A helical lysine, holding its positive charge beside an exposed leucine, is the most distinctive residue of this site on cofilin, an actin-binding protein, from Mycosarcoma maydis. The binder is a nanobody (VHH), and numbering is sequential along each chain. All structures and outcomes here are computed rather than measured, so every statement about binding is a prediction from a modelled interface.

Target sequence: MSSGVKVSQECLDKFQELKLGKKIKYIIYSLNDKNTEIVVQNTSTSTSYDDFLAELPPTECRYAIYDFEYEKGDAGKRNKICFFSWSPDDAKIKPKMVFASSKDALRKALVGISTEIQGTDFSEVSYDTVLDKVSRSTF

Starting nanobody: QLQLVESGGGLVQAGGSLRLSCTASGSADQMGWFRQGPGKEREFVAVINAYGGSTYYVDSVKGRFTISRDNAKNTLYLQMNSLKSEDTAVYYCAAQYQFSPENFEYWGKGTRVTVSS

The two are predicted to dock like this:
């Protein structure tokens, strides 16, 4: 009957601060050392997408939220809250399995995600790749 | 199409209390209260998440306001204590579903709260 991984209150608080408080631009999440809880690893107010990518380690899994700003044709600037599942090819197999099975606990808790990005290498999370994906969600 | 109807607004003296209600035609993944004071932009006040009943408040109301919900009645509440003149506003109930392309999609028409000195 035990539920899976817990989501720490800080994860929810920081997400709401990003979504509603508009101070935080991105959040990096990870599992704790015991794989019992998803925790906030870092938050940032930086508007640089390269700063965000630099926080995705090439050998470890991370979830992330990024408030992605883009141009929507004649309508001007738009923002979409993107959920990243960073599971790089060079991460170890057991951590990747725990990471994959824990994703839904976090995703269900973070109401208002408009786009999900799966990344196994940096080409899948590049600025242009994400821009293309968020731009295609219009009617 | 979720319908939201607020009630419970009124005139109250500073230091007083009011309880707002919002009846919804169904459930949502997150519900909350927003307000718009005279000459101000609409701001969030409090939200409550369907996940574990987690809550989040704007700093100016922490410790004074309590958001809650009764899922059996599809009703959202805001208990407002120690009211101040700056709390004067139209209060709106709002709701959001998971994977919404917009932040809160559904809004009530609002209920007016006036706090007199």
């Amino acid at each position: 009957m035990s539920s899976g991984v817990k989501v720490s209150q800080e994860c929810l608080d920081k997400f709401q601060e990003l979504k509603l408080g508009k101070k935080i631009k991105y959040i990096i999440y990870s599992l704790n050392d015991k794989n019992t809880e998803i925790v906030v690893q870092n938050t940032s107010t930086s508007t640089s997408y390269d700063d965000f990518l630099a926080e995705l380690p090439p050998t470890e899994c991370r979830y992330a939220i990024y408030d992605f700003e883009y141009e929507k044709g004649d309508a001007g600037k738009r923002n979409k809250i993107c959920f990243f599942s960073w599971s790089p090819d060079d991460a170890k197999i057991k951590p990747k399995m725990v990471f994959a099975s824990s994703k839904d606990a976090l995703r269900k808790a973070l109401v208002g995600i408009s786009t999900e990005i799966q990344g196994t290498d940096f080409s899948e999370v590049s600025y242009d790749t994400v821009l293309d994906k968020v731009s295609r969600s219009t009617f | 199409q979720l319908q939201l109807v607020e009630s419970g607004g009124g005139l109250v003296q500073a230091g007083g209390s009011l309880r707002l209600s919002c009846t919804a035609s169904g459930s949502a993944d997150q519900m909350g209260w927003f307000r718009q004071g005279p000459g101000k932009e609409r701001e969030f006040v409090a939200v409550i998440n369907a996940y574990g009943g987690s809550t989040y408040y704007v700093d100016s109301v922490k410790g004074r306001f309590t958001i809650s919900r009764d899922n059996a009645k599809n009703t959202l509440y805001l208990q407002m204590n120690s009211l101040k003149s700056e709390d004067t506003a139209v209060y709106y109930c709002a709701a959001q579903y998971q994977f919404s392309p917009e932040n809160f999609e559904y809004w009530g028409k609002g209920t007016r709260v006036t706090v007199s000195s």

At the start, binder Gln30 and Gln96 hydrogen-bond to that lysine, target Lys19, and rest against target Val111. Binder Phe44 and Val47 cover target Leu20, while binder Asn49 and Gln98 hydrogen-bond to the target backbone. Each variant substitutes binder residues in the current lead, the best design so far, and is carried forward only if it improves on that lead.

## Variant 1: positions 52 and 99

With p.Gly52Ile + p.Phe99Tyr, the modelled interface is essentially unchanged. Isoleucine reaches target Ala109, where glycine has no stable partner, but tyrosine only grazes the target Arg107 that phenylalanine lies against. Binder Asn49 and Ser54 also lose hydrogen bonds, so gains and losses may cancel. The starting design remains the current lead.

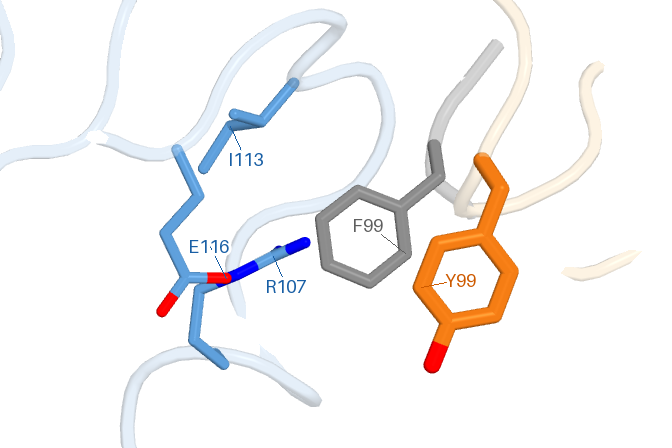
The p.Phe99Tyr substitution, with the old side chain in gray, the new one in orange and target Arg107, Ile113 and Glu116 in blue. In every panel, a dashed line is a polar contact in that particular model; the discussion ignores those that don't recur across predictions.

## Variant 2: positions 56 and 98

The pair p.Tyr56His + p.Gln98Val makes the modelled interface deteriorate sharply. In the lead, binder Tyr56 lies across target Gln16 and Glu17, and binder Gln98 hydrogen-bonds to the backbone of target Arg107. Histidine offers less surface and a valine side chain cannot hydrogen-bond. Either could matter, but the variant has no reliable pose to inspect.

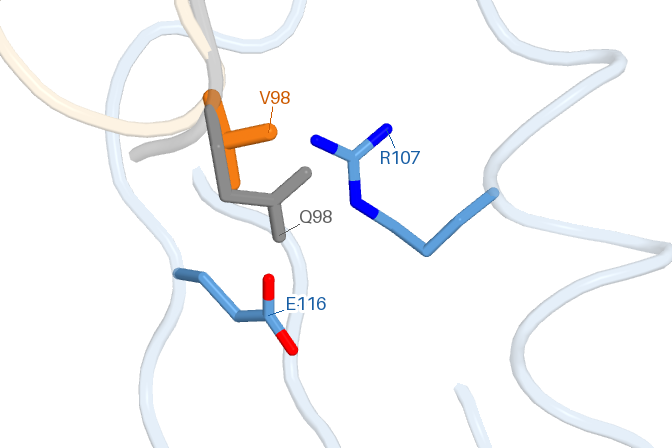
The p.Gln98Val substitution near target Arg107 and Glu116, with the old binder overlaid on the new pose.

## Variant 3: positions 96 and 98

After p.Gln96Tyr + p.Gln98Phe, the modelled interface deteriorates severely, and the nanobody cannot be placed with confidence. The original glutamines hydrogen-bond to target Lys19 and the backbone of target Arg107, respectively. Rigid aromatic rings probably cannot reproduce the geometry of these flexible amides, although the two effects are not separable.

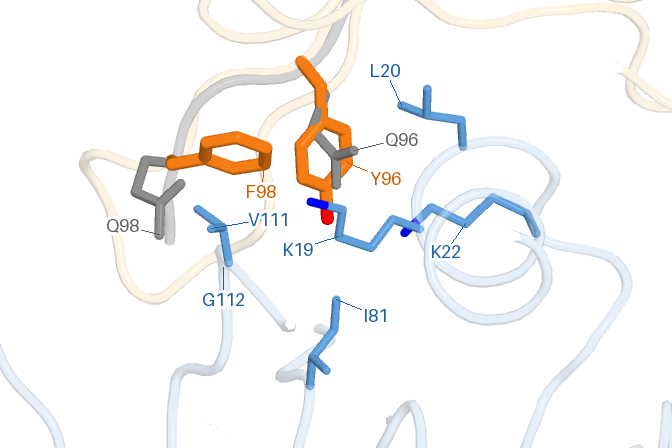
The p.Gln96Tyr + p.Gln98Phe pair near target Lys19, Leu20, Val111 and Gly112, with the old binder overlaid on the new pose.

## Variant 4: position 30

With p.Gln30Glu alone, the modelled interface improves. Glutamate keeps glutamine's hydrogen bond to target Gln16 and its contact with target Val111, while the hydrogen bond to target Lys19 becomes a salt bridge. The likely advantage is a complementary charge added with almost no change of shape. Elsewhere, binder Phe104 meets target Leu20 and binder Asn49 loses its backbone partner. This variant becomes the current lead.

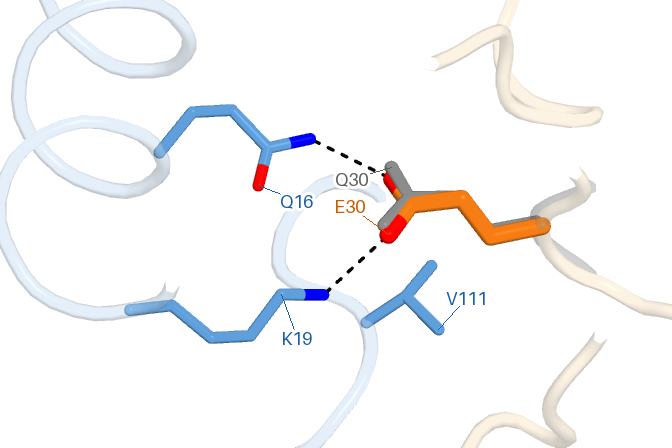
The p.Gln30Glu substitution beside target Gln16, Lys19 and Val111.

## Variant 5: position 99

When p.Phe99Tyr is made by itself, the modelled interface deteriorates. Phenylalanine rests against target Arg107, whereas tyrosine merely brushes target Ser114, and binder contacts with target Glu17 and Leu20 are also lost. An added hydroxyl is costly to bury without a partner, which may explain why the ring sits differently in this background.

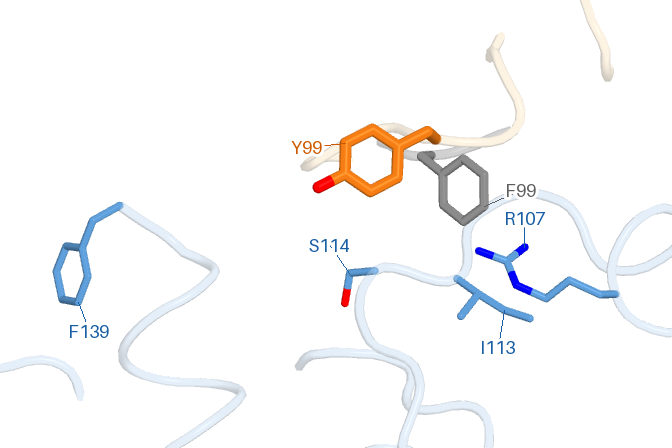
The p.Phe99Tyr substitution among target Arg107, Ile113, Ser114 and Phe139.

## Variant 6: positions 29 and 103

Combining p.Asp29Val + p.Asn103Glu causes the modelled interface to deteriorate. Binder position 29 still touches target Val111, and position 103 keeps target Lys19 while gaining a salt bridge to target Lys22. However, binder Asp59 loses its salt bridge to target Lys23, and binder Gln96 and Phe104 lose packing. A new charge pair apparently need not repay disruption elsewhere.

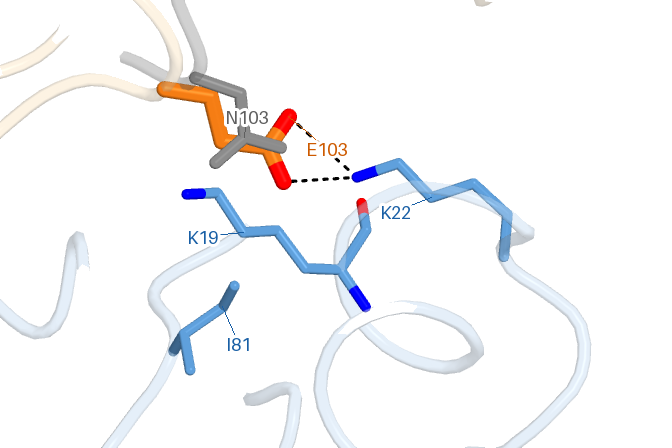
The p.Asn103Glu substitution with target Lys19, Lys22 and Ile81.

## Variant 7: positions 98 and 103

The pair p.Gln98Tyr + p.Asn103Asp leaves the modelled interface about level with the lead. Binder Gln98 hydrogen-bonds to the backbone of target Arg107, Leu110 and Gly112, a stretch that tyrosine only skims, and position 103 lets go of target Lys19. Binder Asn49 regains its bond to target Ala109, which may compensate, though the contacts do not fully explain the tolerance.

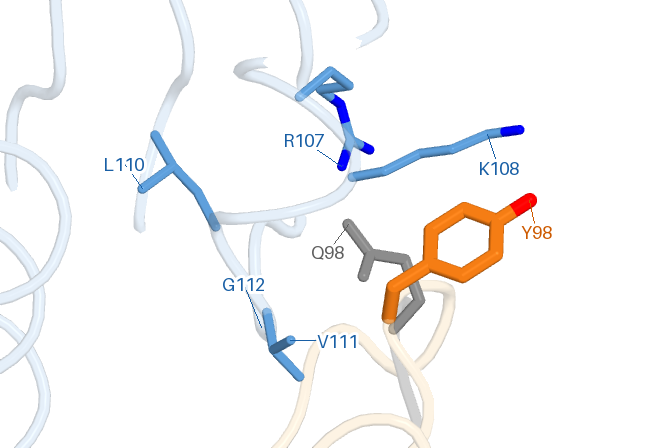
The p.Gln98Tyr substitution alongside target Arg107, Lys108, Leu110, Val111 and Gly112.

## Variant 8: position 51

Following p.Tyr51Asn, the modelled interface deteriorates greatly, leaving no dependable pose. In the lead, the tyrosine leans on target Ala109. A small polar amide may be poorly suited to that nonpolar spot, but so modest a contact does not account for the size of the loss.

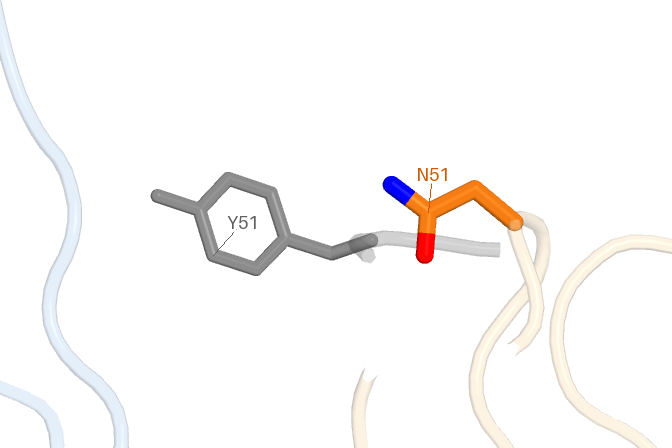
The p.Tyr51Asn substitution, with the old binder overlaid on the new pose and no target residue near enough to draw.

## Variant 9: positions 30 and 101

With p.Glu30Tyr + p.Pro101Ile, the modelled interface deteriorates steeply and the binding arrangement becomes uncertain. Tyrosine removes the charge that pairs with target Lys19 and adds bulk beside target Gln16 and Val111. That is a plausible cause, but replacing the proline, which touches target Phe139 and constrains its own loop, could also contribute.

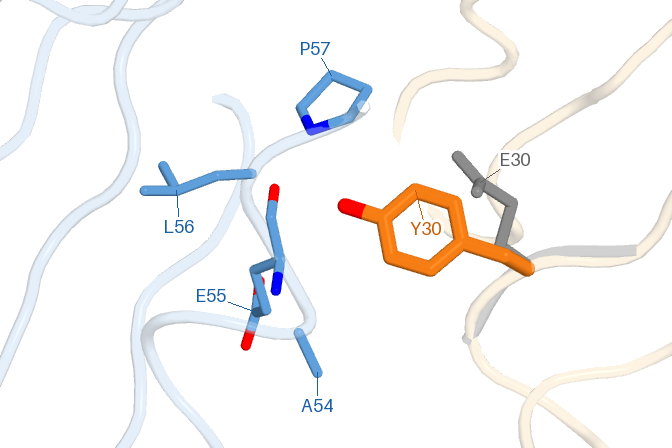
The p.Glu30Tyr substitution near target Ala54, Glu55, Leu56 and Pro57, with the old binder overlaid on the new pose.

## Variant 10: positions 52 and 99

Made now alongside binder Glu30, p.Gly52Ile + p.Phe99Tyr improves the modelled interface slightly. Isoleucine supplies nonpolar contact with target Leu12 and Ala109 that glycine lacks. Tyrosine stays against target Arg107 and adds a hydrogen bond to it, while binder Asn49 recovers its bond to the target backbone.

Since p.Phe99Tyr alone is unfavorable in this same lead, Ile52 appears to make the difference, perhaps by adjusting how the nanobody sits. The pair is neutral in the starting design, so its value seems to depend on context. Both substitutions join the current lead.

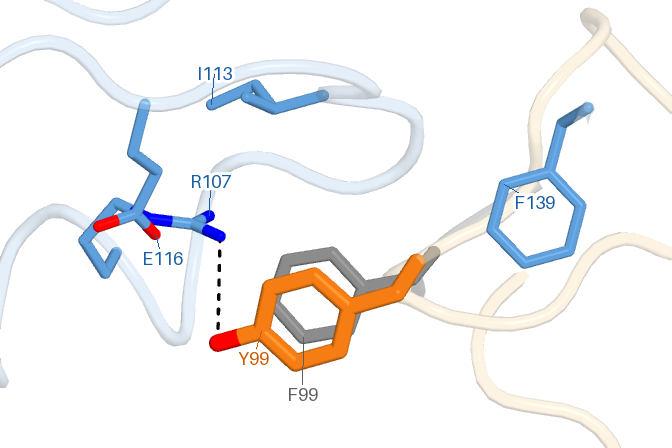
The p.Phe99Tyr substitution with target Arg107, Ile113, Glu116 and Phe139.

## Variant 11: positions 103 and 104

On adding p.Asn103Gly + p.Phe104Tyr, the modelled interface improves a little. Glycine gives up asparagine's contact with target Lys19, and tyrosine only brushes target Lys19 and Leu20, where phenylalanine sits against the leucine. These thinner contacts do not explain the gain, although glycine might ease strain in the binder loop. The variant becomes the current lead.

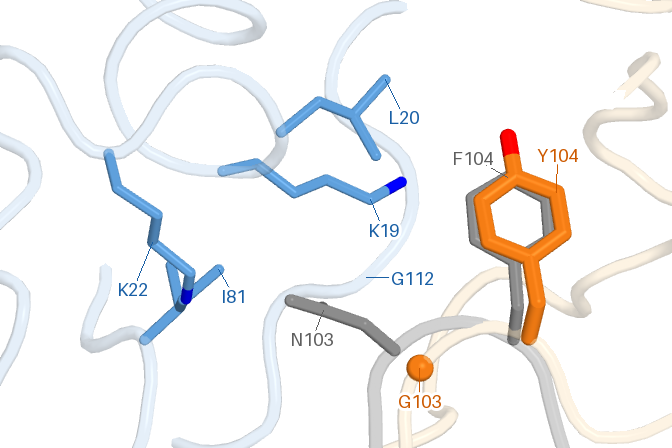
The p.Asn103Gly + p.Phe104Tyr pair near target Lys19, Leu20 and Lys22.

## Variant 12: position 99

With p.Tyr99Gln, the modelled interface holds steady. Glutamine preserves the hydrogen bond to target Arg107 without the ring's packing, and binder Tyr51, Tyr56 and Gln98 pick up contacts. An aromatic ring thus seems dispensable here when the polar interaction survives. The lead retains tyrosine.

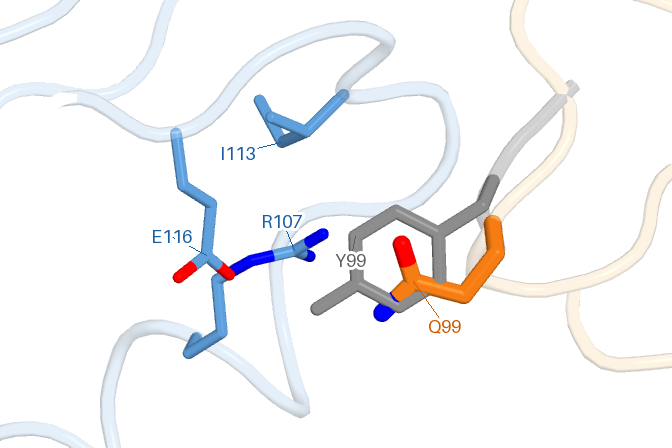
The p.Tyr99Gln substitution beside target Arg107, Ile113 and Glu116.

## Variant 13: positions 49 and 56

Under p.Asn49Tyr + p.Tyr56Thr, the modelled interface deteriorates drastically, and no trustworthy pose emerges. The compact asparagine hydrogen-bonds to the backbone of target Ala109, where a tyrosine may not fit. Threonine, conversely, is probably too short to cover target Gln16 and Glu17 as binder Tyr56 does. Neither substitution can be blamed alone.

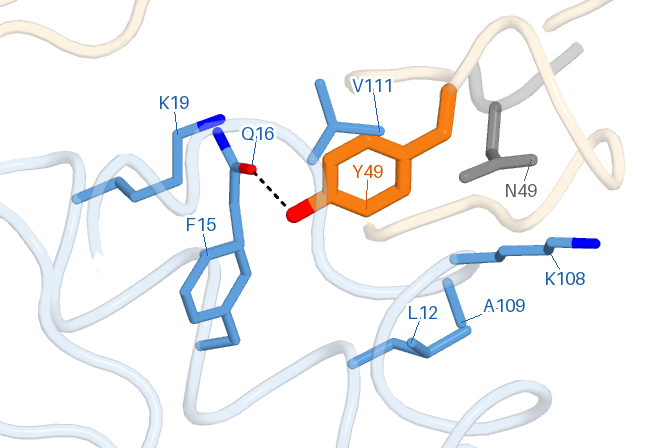
The p.Asn49Tyr substitution among target Leu12, Phe15, Gln16, Ala109 and Val111.

## Variant 14: positions 30 and 104

Restoring two starting residues through p.Glu30Gln + p.Tyr104Phe makes the modelled interface deteriorate sharply. Glutamine still hydrogen-bonds to target Lys19, but the salt bridge and the bond to target Gln16 disappear. Binder Gln98 and Tyr99 also lose their hydrogen bonds to target Arg107. Position 104 makes only marginal contact either way, which suggests, without isolating it, that the lost charge matters more.

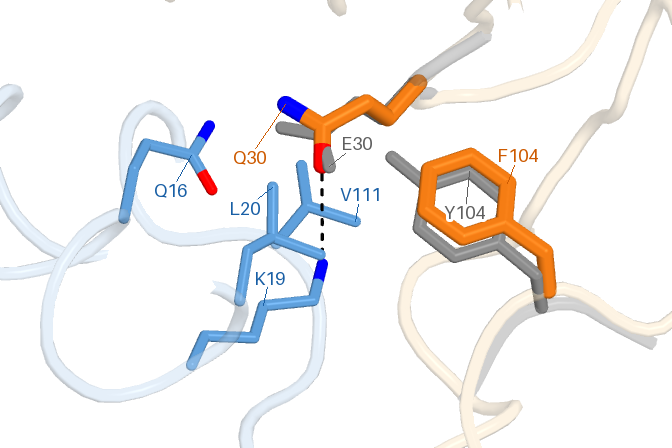
The p.Glu30Gln + p.Tyr104Phe pair with target Gln16, Lys19, Leu20 and Val111.

## Variant 15: positions 30 and 51

With p.Glu30Gln + p.Tyr51Ala, the modelled interface deteriorates. Position 30 again forfeits its salt bridge to target Lys19 and its hydrogen bond to target Gln16, consistent with a preference for glutamate. Alanine settles against target Lys108, which tyrosine hardly reaches. Because a pose survives, the earlier result with asparagine probably reflects more than loss of the ring.

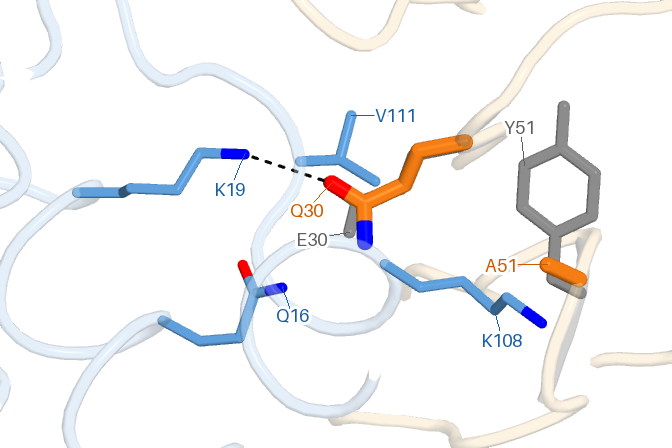
The p.Glu30Gln + p.Tyr51Ala pair near target Gln16, Lys19, Lys108 and Val111.

## Variant 16: position 97

The substitution p.Tyr97Lys makes no appreciable difference to the modelled interface. Both residues have only glancing contact with target Val111 and Gly112. Tolerance of such different chemistry suggests that this side chain contributes little, despite lying between the closely engaged binder Gln96 and Gln98.

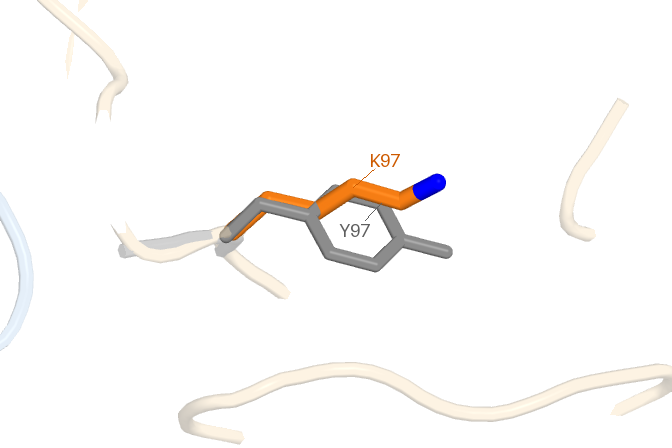
The p.Tyr97Lys substitution, with no target residue close enough to draw.

## Variant 17: positions 52 and 97

After p.Ile52Thr + p.Tyr97Pro, the modelled interface is much the same, and the lead stands. Threonine, branched like isoleucine, maintains contact with target Leu12 and Ala109, while proline stays as peripheral as tyrosine. Binder Ser54 regains a hydrogen bond to target Gln9. Filling the space at position 52 may matter more than being strictly nonpolar.

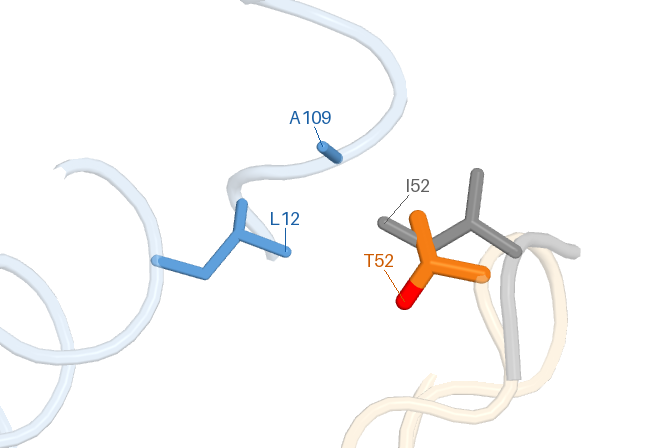
The p.Ile52Thr substitution beside target Leu12 and Ala109.

## The final design and the site's preferences

The best design overall is variant 11, carrying p.Gln30Glu + p.Gly52Ile + p.Phe99Tyr + p.Asn103Gly + p.Phe104Tyr. Its modelled interface improves greatly on the start, although it is predicted with only moderate confidence.

Final nanobody: QLQLVESGGGLVQAGGSLRLSCTASGSADEMGWFRQGPGKEREFVAVINAYIGSTYYVDSVKGRFTISRDNAKNTLYLQMNSLKSEDTAVYYCAAQYQYSPEGYEYWGKGTRVTVSS

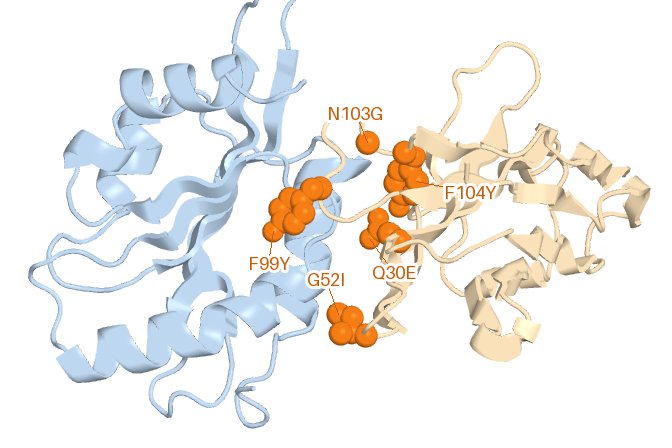
The whole final complex, with cofilin in pale blue, the nanobody in pale orange and side chains that differ from the start as orange spheres.

The predictions most clearly favor glutamate at binder position 30, where it pairs with target Lys19, hydrogen-bonds to target Gln16 and lies against target Val111. Around it they favor keeping the binder's amides: Gln96 for target Lys19, Asn49 for the backbone of target Ala109, and Gln98 for the target backbone between Arg107 and Ile113, though tyrosine at 98 is tolerated in one pairing.

Packing surrounds these polar contacts. Binder Phe44 and Val47, never varied, cover target Leu20, and binder Tyr56 spans target Gln16 and Glu17. The models favor a branched side chain at binder position 52 against target Leu12 and Ala109, together with tyrosine or glutamine at 99 to hydrogen-bond with target Arg107. Binder position 97 is permissive, and Gly103 with Tyr104 brings a small, unexplained predicted benefit.

The predictions argue against neutralizing binder position 30, placing asparagine at 51, or introducing Tyr99 while 52 remains glycine. On the weaker evidence of paired substitutions, they also disfavor aromatic rings at 49 or 96, smaller residues at 56, and a peripheral salt bridge gained at the expense of existing contacts.